Designing a nanobody against an acyl-CoA thioester hydrolase

A phenylalanine on a helix is the only aromatic residue in this site on an acyl-CoA thioester hydrolase from the Bacteroidota/Chlorobiota group. Around it lie small nonpolar side chains, a lysine and several glutamates. Every structure and every effect on binding described here is computed, not measured.

Target sequence: MPDDVPDALPDGAQHVHTTDLAVRWGDMDAVGHVNNSRFFSYFEEARVEWLKATLDAATFAESGPVLAHASCDFERPVHHPATLHLDVYAERPGRSSLTTHYAARLDGSGDAAAFGTAVLVWVSAESGDPVPMPDLGLE

Starting nanobody: EVQLVESGGGLVQPGGSLTLSCAASGFTFSTRFMAWYRQAPGKKRELVAFIFTDGDASYMDSVKGRFTISRDNAKNSVYLQMNSLRAEDTAVYYCAAKDIRTIRRSWGQGTLVTVSS

Structure prediction before any mutation:
């Protein structure tokens, strides 16, 4: 159980995945910090790892989540080299939607360097239309 | 413009082997999930093999142990090594690319594999 989960995490959100990600030199902006937009890519990587571990290949081939909304609070700058410890949390799913939350921490269990939210809609790879959420093992 | 061009199909005897190739262009290959599908006459197109961006692969049960999917991100190519071929493997084989973010698939034109004496 992560000790520094943000107080605003909604009731019923479940921790679903943890991963470590080495910050890449190419992620730096001109002033030497991770470009803030790169955090959305880090959250995407963590999300894909979670879904790959959870869904069978047929479900993954025929459907998947698209972003309806994404936001991120940037708490402090990150420099290369660093390892980000990413935690993923998921709320109770809707019919075709899922809200997820992400905490990115530097080099341990300290305060988050960034905290993100992404609202996902599950869509068909064939039609692009929303489809019912697959069974993700969530409460 | 996304383009996927399959090659390597042909006529082969049961028990034989073929390697299918798919050359991709018009998109960032390393960010795509790749797959092979097949469609036998009178049947629905079905997933054969799926490969993640990191090289992990999954297979339909009937081809496990006989087929291997692989990718070469430097060459923008995906391959299907088919061994111990059977008559029921006869189909048009299609390469597909799936965008991680939009989930939309792009399809090749297909290559025919015929397994027959």

Numbering is sequential along each chain and follows no antibody scheme. In the starting model, binder Phe33, Phe50 and Phe52 gather around target Phe60, while binder Asp54 and Asp56 pair with target Lys52. The nanobody's CDR3 loop reaches target Glu44, the stretch from Phe60 to Pro65, and the region around Ala125.

Variant 1. A57T changes a CDR2 alanine that has no steady contact with the target. The variant is predicted to bind far worse than the starting design, which remains the current lead. No reliable bound pose emerges, and the contacts do not explain why.

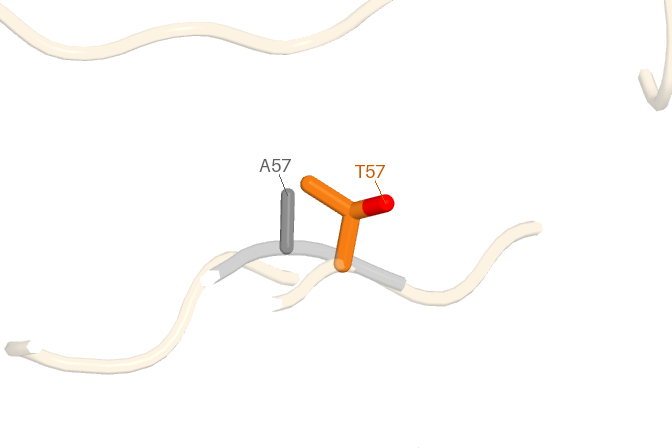
Close-up of A57T, with the old side chain gray and the new one orange; target residues, blue in other close-ups, are too distant to be drawn. Here and below, any dashes link polar atoms that lie close in one sampled model; the text goes by what most predictions agree on, which may be fewer bonds.

Variant 2. F52L replaces the CDR2 phenylalanine that rests against target Lys52 and Phe60. The result is a large predicted loss. The complex cannot be modelled with confidence, perhaps because leucine, though hydrophobic, lacks the broad, flat face needed to cover these side chains.

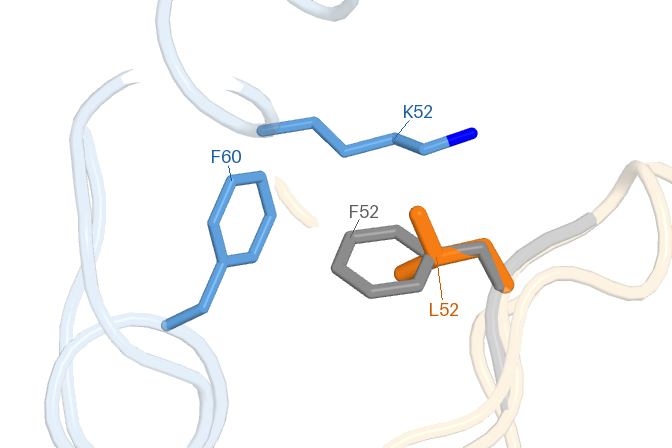
F52L laid onto the earlier design's pose, with target Lys52 and Phe60.

Variant 3. F33Y adds a hydroxyl to the CDR1 ring that touches target Val48 and Phe60. The substitution is computed to be highly favorable, and this variant becomes the current lead. Tyr33 keeps only the Phe60 contact. Elsewhere, binder Leu47 now meets target Ala57, binder Arg104 meets target Ser127, and binder Arg105 hydrogen-bonds to the backbone of target Ala61. The hydroxyl has no evident target partner, so the benefit may come from how the whole nanobody settles onto the site.

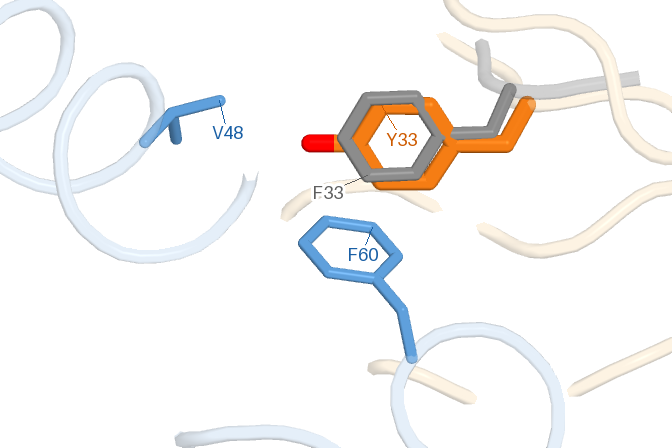
F33Y with target Val48 and Phe60.

Variant 4. D54Y puts a tyrosine in place of a CDR2 aspartate that forms a salt bridge with target Lys52. This variant is expected to be a much weaker binder than the current lead. It finds no convincing pose, plausibly because a bulky, neutral ring cannot balance the lysine's positive charge.

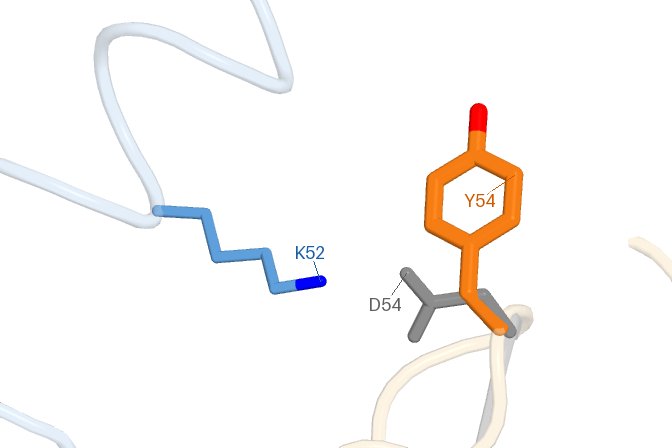
D54Y laid onto the earlier design's pose, with target Lys52.

Variant 5. R105W alters a CDR3 arginine that forms salt bridges with target Glu62 and Glu126 and hydrogen-bonds to the backbone of target Ala61. It also lies against target Ala125, their backbones joined by a hydrogen bond. A large predicted loss follows. The binder's placement becomes uncertain, probably because tryptophan offers neither the charge nor the spread of hydrogen-bond donors that suits this acidic patch.

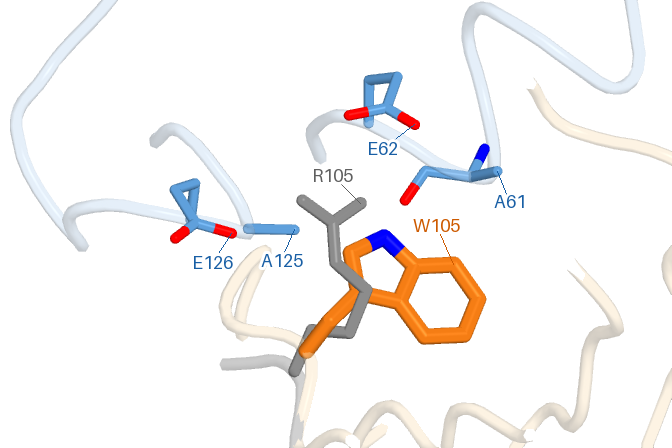
R105W laid onto the earlier design's pose, with target Ala61, Glu62, Ala125 and Glu126.

Variant 6. Y33F and S58Y come together: the first removes the hydroxyl from the CDR1 ring on target Phe60, and the second enlarges a CDR2 serine that only grazes target Ala57. The pair is computed to be strongly unfavorable. No dependable complex results. Undoing the earlier substitution at position 33 probably contributes, but this variant cannot separate the two effects.

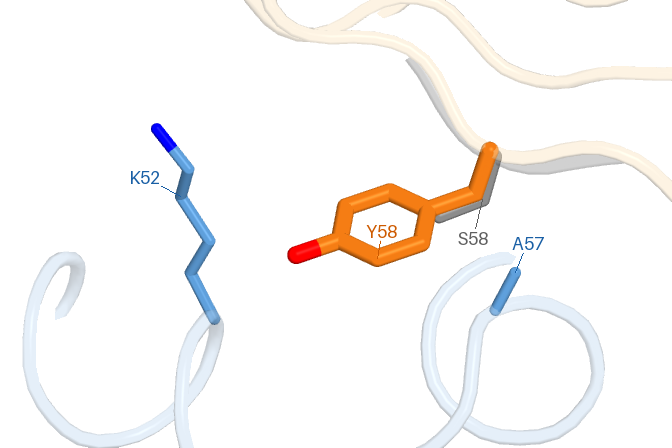
S58Y laid onto the earlier design's pose, with target Lys52 and Ala57.

Variant 7. R101N shortens and neutralizes the CDR3 residue that makes a salt bridge with target Glu44. The nanobody is predicted to bind much worse. Its pose is unresolved, and the likely cost is the loss of arginine's reach and charge, although a change in loop shape is also possible.

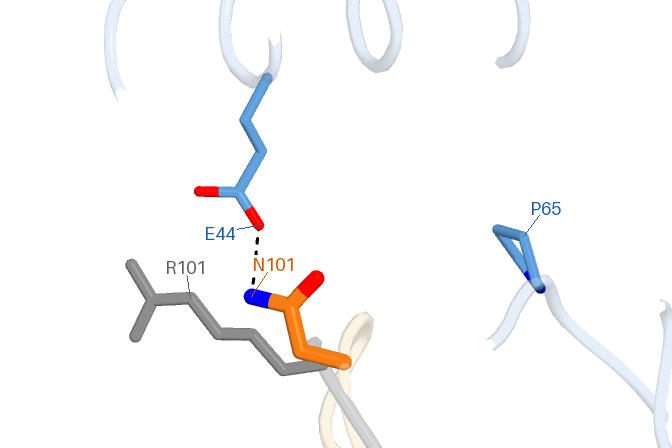
R101N with target Glu44 and Pro65.

Variant 8. I103R replaces the CDR3 isoleucine lying across target Ser63, Gly64, Pro65, Val66, Val123 and Ala125. Here the predicted loss is large. Arginine still touches Gly64, Pro65 and Val123 and adds a hydrogen bond to the Pro65 backbone, while binder Leu47 gains target Ala58. The contacts with target Ser63, Val66 and Ala125 disappear, suggesting that a flexible, charged side chain covers this largely nonpolar surface poorly.

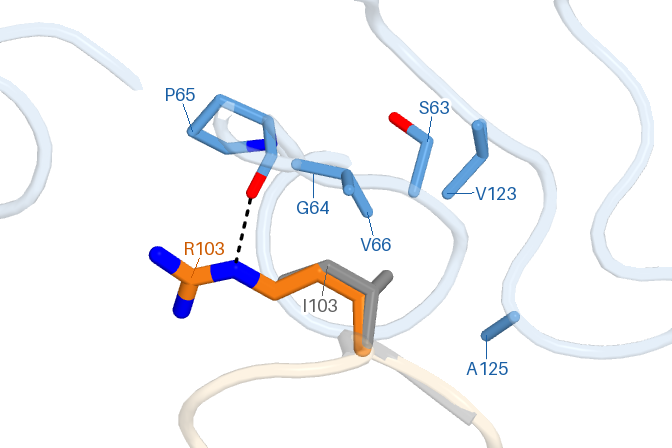
I103R with target Ser63 through Val66, Val123 and Ala125.

Variant 9. F52M exchanges the CDR2 ring on target Lys52 and Phe60 for methionine. The variant is expected to be a far weaker binder. As with leucine, no trustworthy pose is obtained, which strengthens the inference that hydrophobicity alone is not enough here.

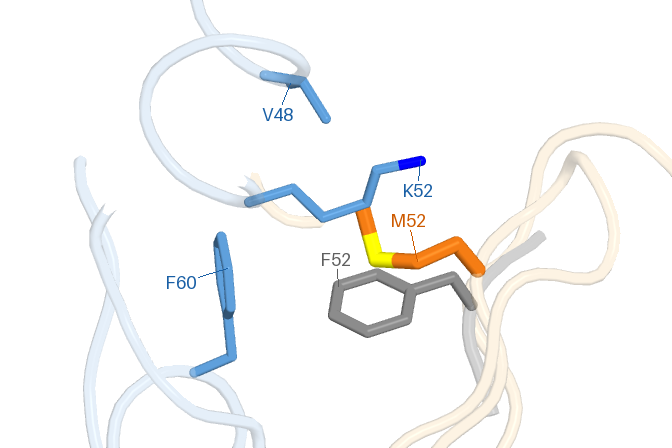
F52M with target Val48, Lys52 and Phe60.

Variant 10. R105H places histidine where the CDR3 arginine bridges target Glu62 and Glu126 and touches Ala61 and Ala125. This substitution is computed to be very unfavorable. The bound arrangement is left undefined. Histidine is shorter and mostly uncharged at neutral pH, so it probably cannot span the glutamates.

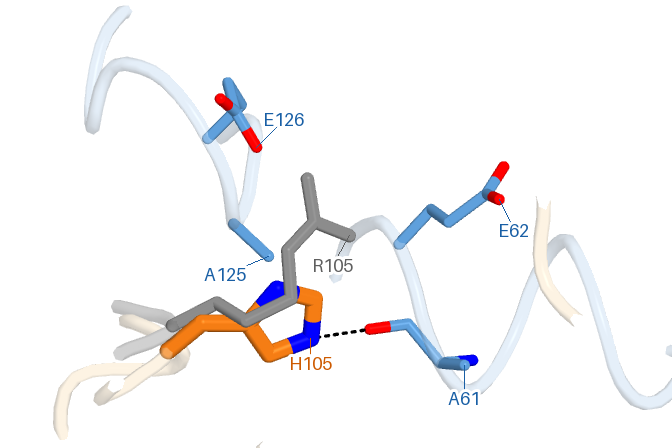
R105H with target Ala61, Glu62, Ala125 and Glu126.

Variant 11. F52W puts tryptophan in place of the CDR2 phenylalanine on target Lys52 and Phe60. The variant is predicted to bind better and becomes the current lead, carrying F33Y and F52W. Trp52 retains those contacts and extends to target Val48, and binder Leu47 picks up target Ala58. Together with the leucine and methionine results, this suggests that the helical surface rewards a wide, rigid aromatic face.

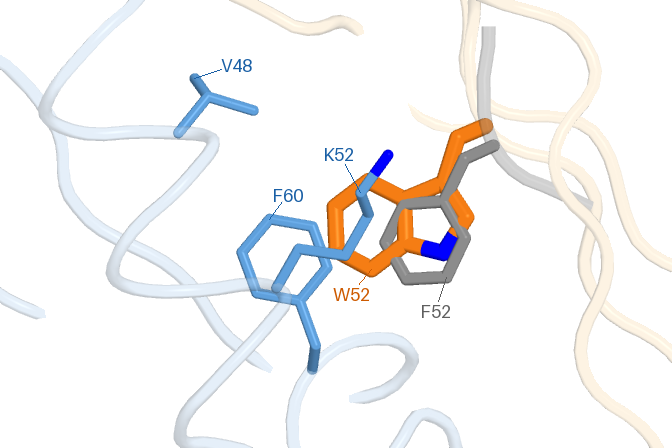
F52W with target Val48, Lys52 and Phe60.

Variant 12. S58Y, now on its own, replaces the CDR2 serine that brushes target Ala57. It brings a large predicted loss. Tyr58 does settle against target Ala57 and Ala58, and binder Arg101 against target Glu44, but binder Leu47 loses target Ala57 and binder Trp52 loses target Val48. The new ring seems to make its contacts at the expense of existing ones.

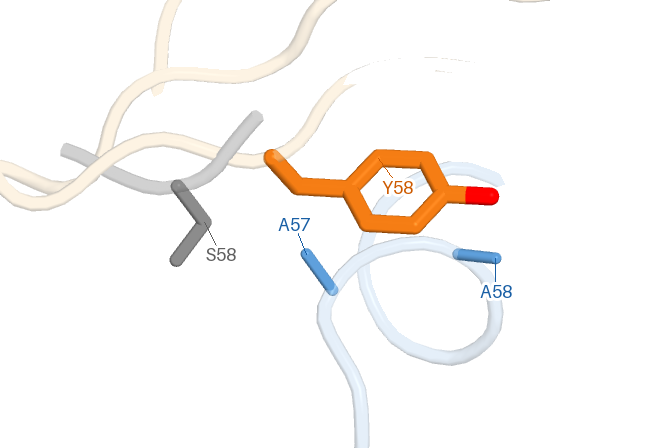
S58Y with target Ala57 and Ala58.

Variant 13. R104V and R105H change adjacent CDR3 arginines. Arg104 hydrogen-bonds to the backbone of target Glu126 and lies along Ser127 and Gly128, while Arg105 pairs with target Glu62 and Glu126. The double variant is expected to be a much weaker binder. It cannot be placed reliably on the target. R105H alone gives a similar result in an earlier lead, so the effect of R104V remains unknown.

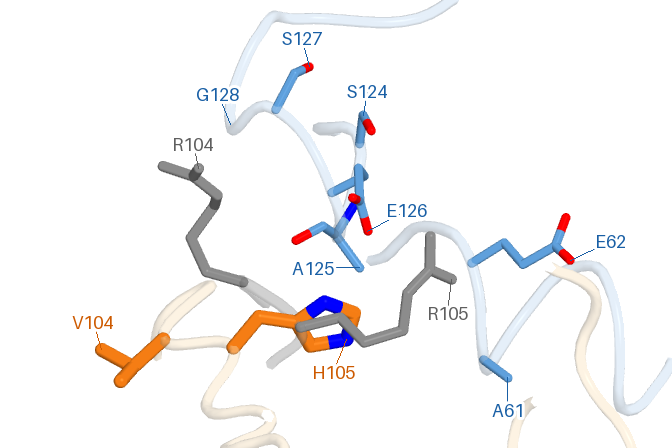
R104V and R105H with target Ala61, Glu62 and Ser124 through Gly128.

Variant 14. I100T changes a CDR3 isoleucine that touches target Glu44 in the starting model but has no steady partner in the current lead. The outcome is a predicted gain, and I100T is carried forward with F33Y and F52W. Thr100 only skims Glu44, and binder Leu47 loses target Ala57, so the contacts do not account for the gain. A smaller, polar side chain may simply be more comfortable beside a glutamate.

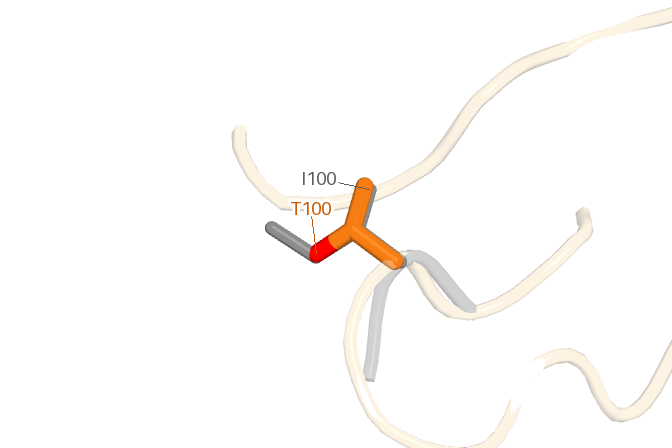
I100T, with no target residue near enough to be drawn.

Variant 15. S58G removes the side chain of the CDR2 serine at the edge of target Ala57. This variant is predicted to bind far worse. It yields no well-defined complex, which so light a contact hardly explains. Glycine may loosen CDR2 whereas tyrosine crowds its neighbors, leaving serine a suitable intermediate size.

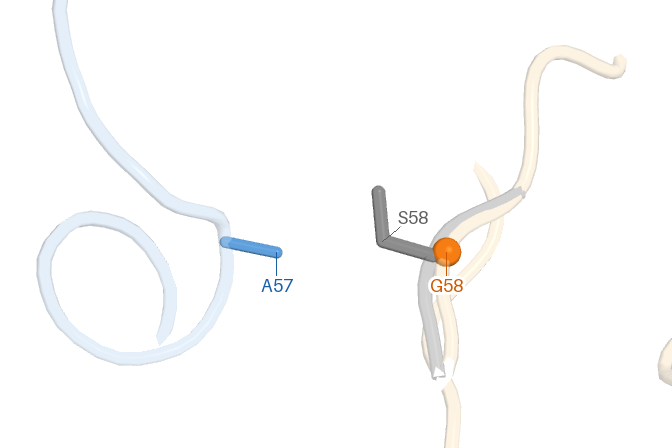
S58G laid onto the earlier design's pose, with target Ala57.

Variant 16. K98L replaces the CDR3 lysine that hydrogen-bonds to the backbone of target Phe60 and Ser63. The change is computed to be strongly unfavorable. Leu98 touches target Ala125 instead, and binder Leu47 and Asp56 gain packing against target Ala57 and Lys52, respectively. However, binder Ile103 loses target Val66, and binder Arg104 and Trp107 lose their hydrogen bonds to target Glu126. The lysine's amino group probably anchors CDR3 to carbonyls at the end of the target helix, which a hydrocarbon cannot do.

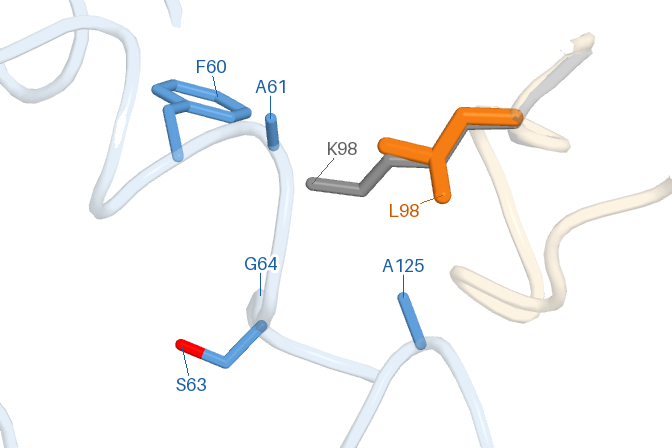
K98L with target Phe60, Ala61, Ser63, Gly64 and Ala125.

Variant 17. K98V swaps the same lysine, with its bonds to target Phe60 and Ser63, for valine. There is a predicted loss, though a less severe one than with leucine. Val98 makes no lasting target contact. Binder Tyr33 loses target Phe60, binder Tyr37 moves its hydrogen bond from target Glu62 to the Ala61 backbone, and binder Leu47 trades target Ala58 for Ala57. Binder Asp56 again gains packing against target Lys52. Without the lysine's bonds, the interface appears to shift.

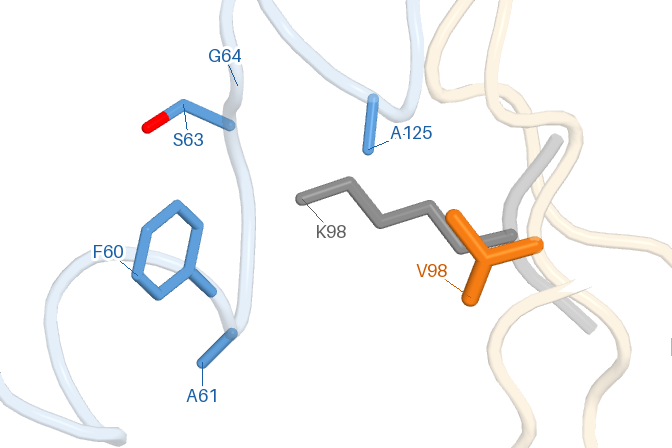
K98V with target Phe60, Ala61, Ser63, Gly64 and Ala125.

Variant 18. R32Y and I103Y replace a CDR1 arginine with no steady target contact and the CDR3 isoleucine spanning target Ser63 to Val66, Val123 and Ala125. The variant is expected to be a stronger binder and becomes the current lead. Tyr32 also lacks a steady partner. Tyr103 keeps target Gly64, Pro65 and Val66, gives up the others and reaches Phe60, while binder Leu47 regains target Ala57. An uncharged ring may suit this surface where arginine does not, but neither substitution is tested alone, so the credit belongs to the pair.

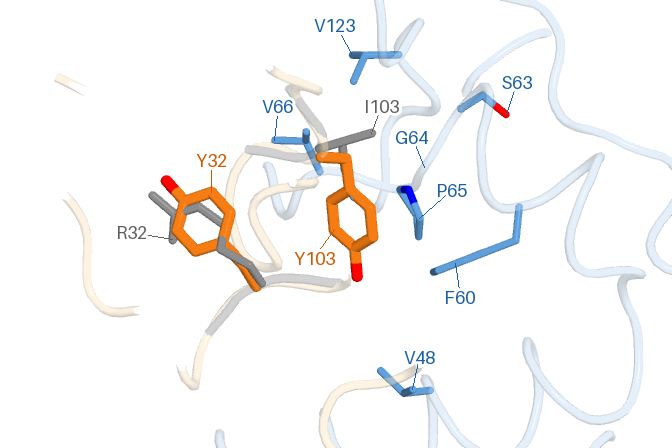
R32Y and I103Y with target Val48, Phe60, Ser63 through Val66 and Val123.

The best design overall is variant 18, which carries R32Y, F33Y, F52W, I100T and I103Y. It is predicted to bind far better than the starting nanobody, and its interface is modelled with confidence.

Final sequence: EVQLVESGGGLVQPGGSLTLSCAASGFTFSTYYMAWYRQAPGKKRELVAFIWTDGDASYMDSVKGRFTISRDNAKNSVYLQMNSLRAEDTAVYYCAAKDTRTYRRSWGQGTLVTVSS

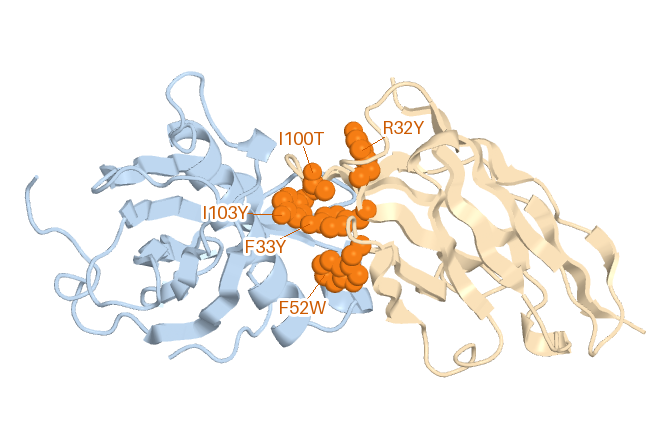
The whole final complex, with the target pale blue, the binder pale orange and the side chains that differ from the start as orange spheres.

The predictions favor a binder that surrounds target Phe60 with aromatic rings, here Tyr33, Phe50, Trp52 and Tyr103, while framework Leu47 covers the nearby target alanines. Tyrosine is preferred to phenylalanine at binder position 33, and tryptophan is the best residue tried at 52. Tyr103 is supported only in combination with Tyr32. At the margins of the interface, the models prefer small polar residues: serine at 58 and threonine at 100.

Around this core, the predictions favor matched charges and hydrogen bonds to the target backbone. Binder Asp54 pairs with target Lys52, binder Lys98 bonds to the backbone of target Phe60 and Ser63, and binder Arg105 bridges target Glu62 and Glu126. Arginine is also preferred to asparagine at 101, although its salt bridge is absent from the final model. The computed results argue against neutralizing these residues, and against non-aromatic side chains at binder position 52, arginine at 103, threonine at 57, and tyrosine or glycine at 58.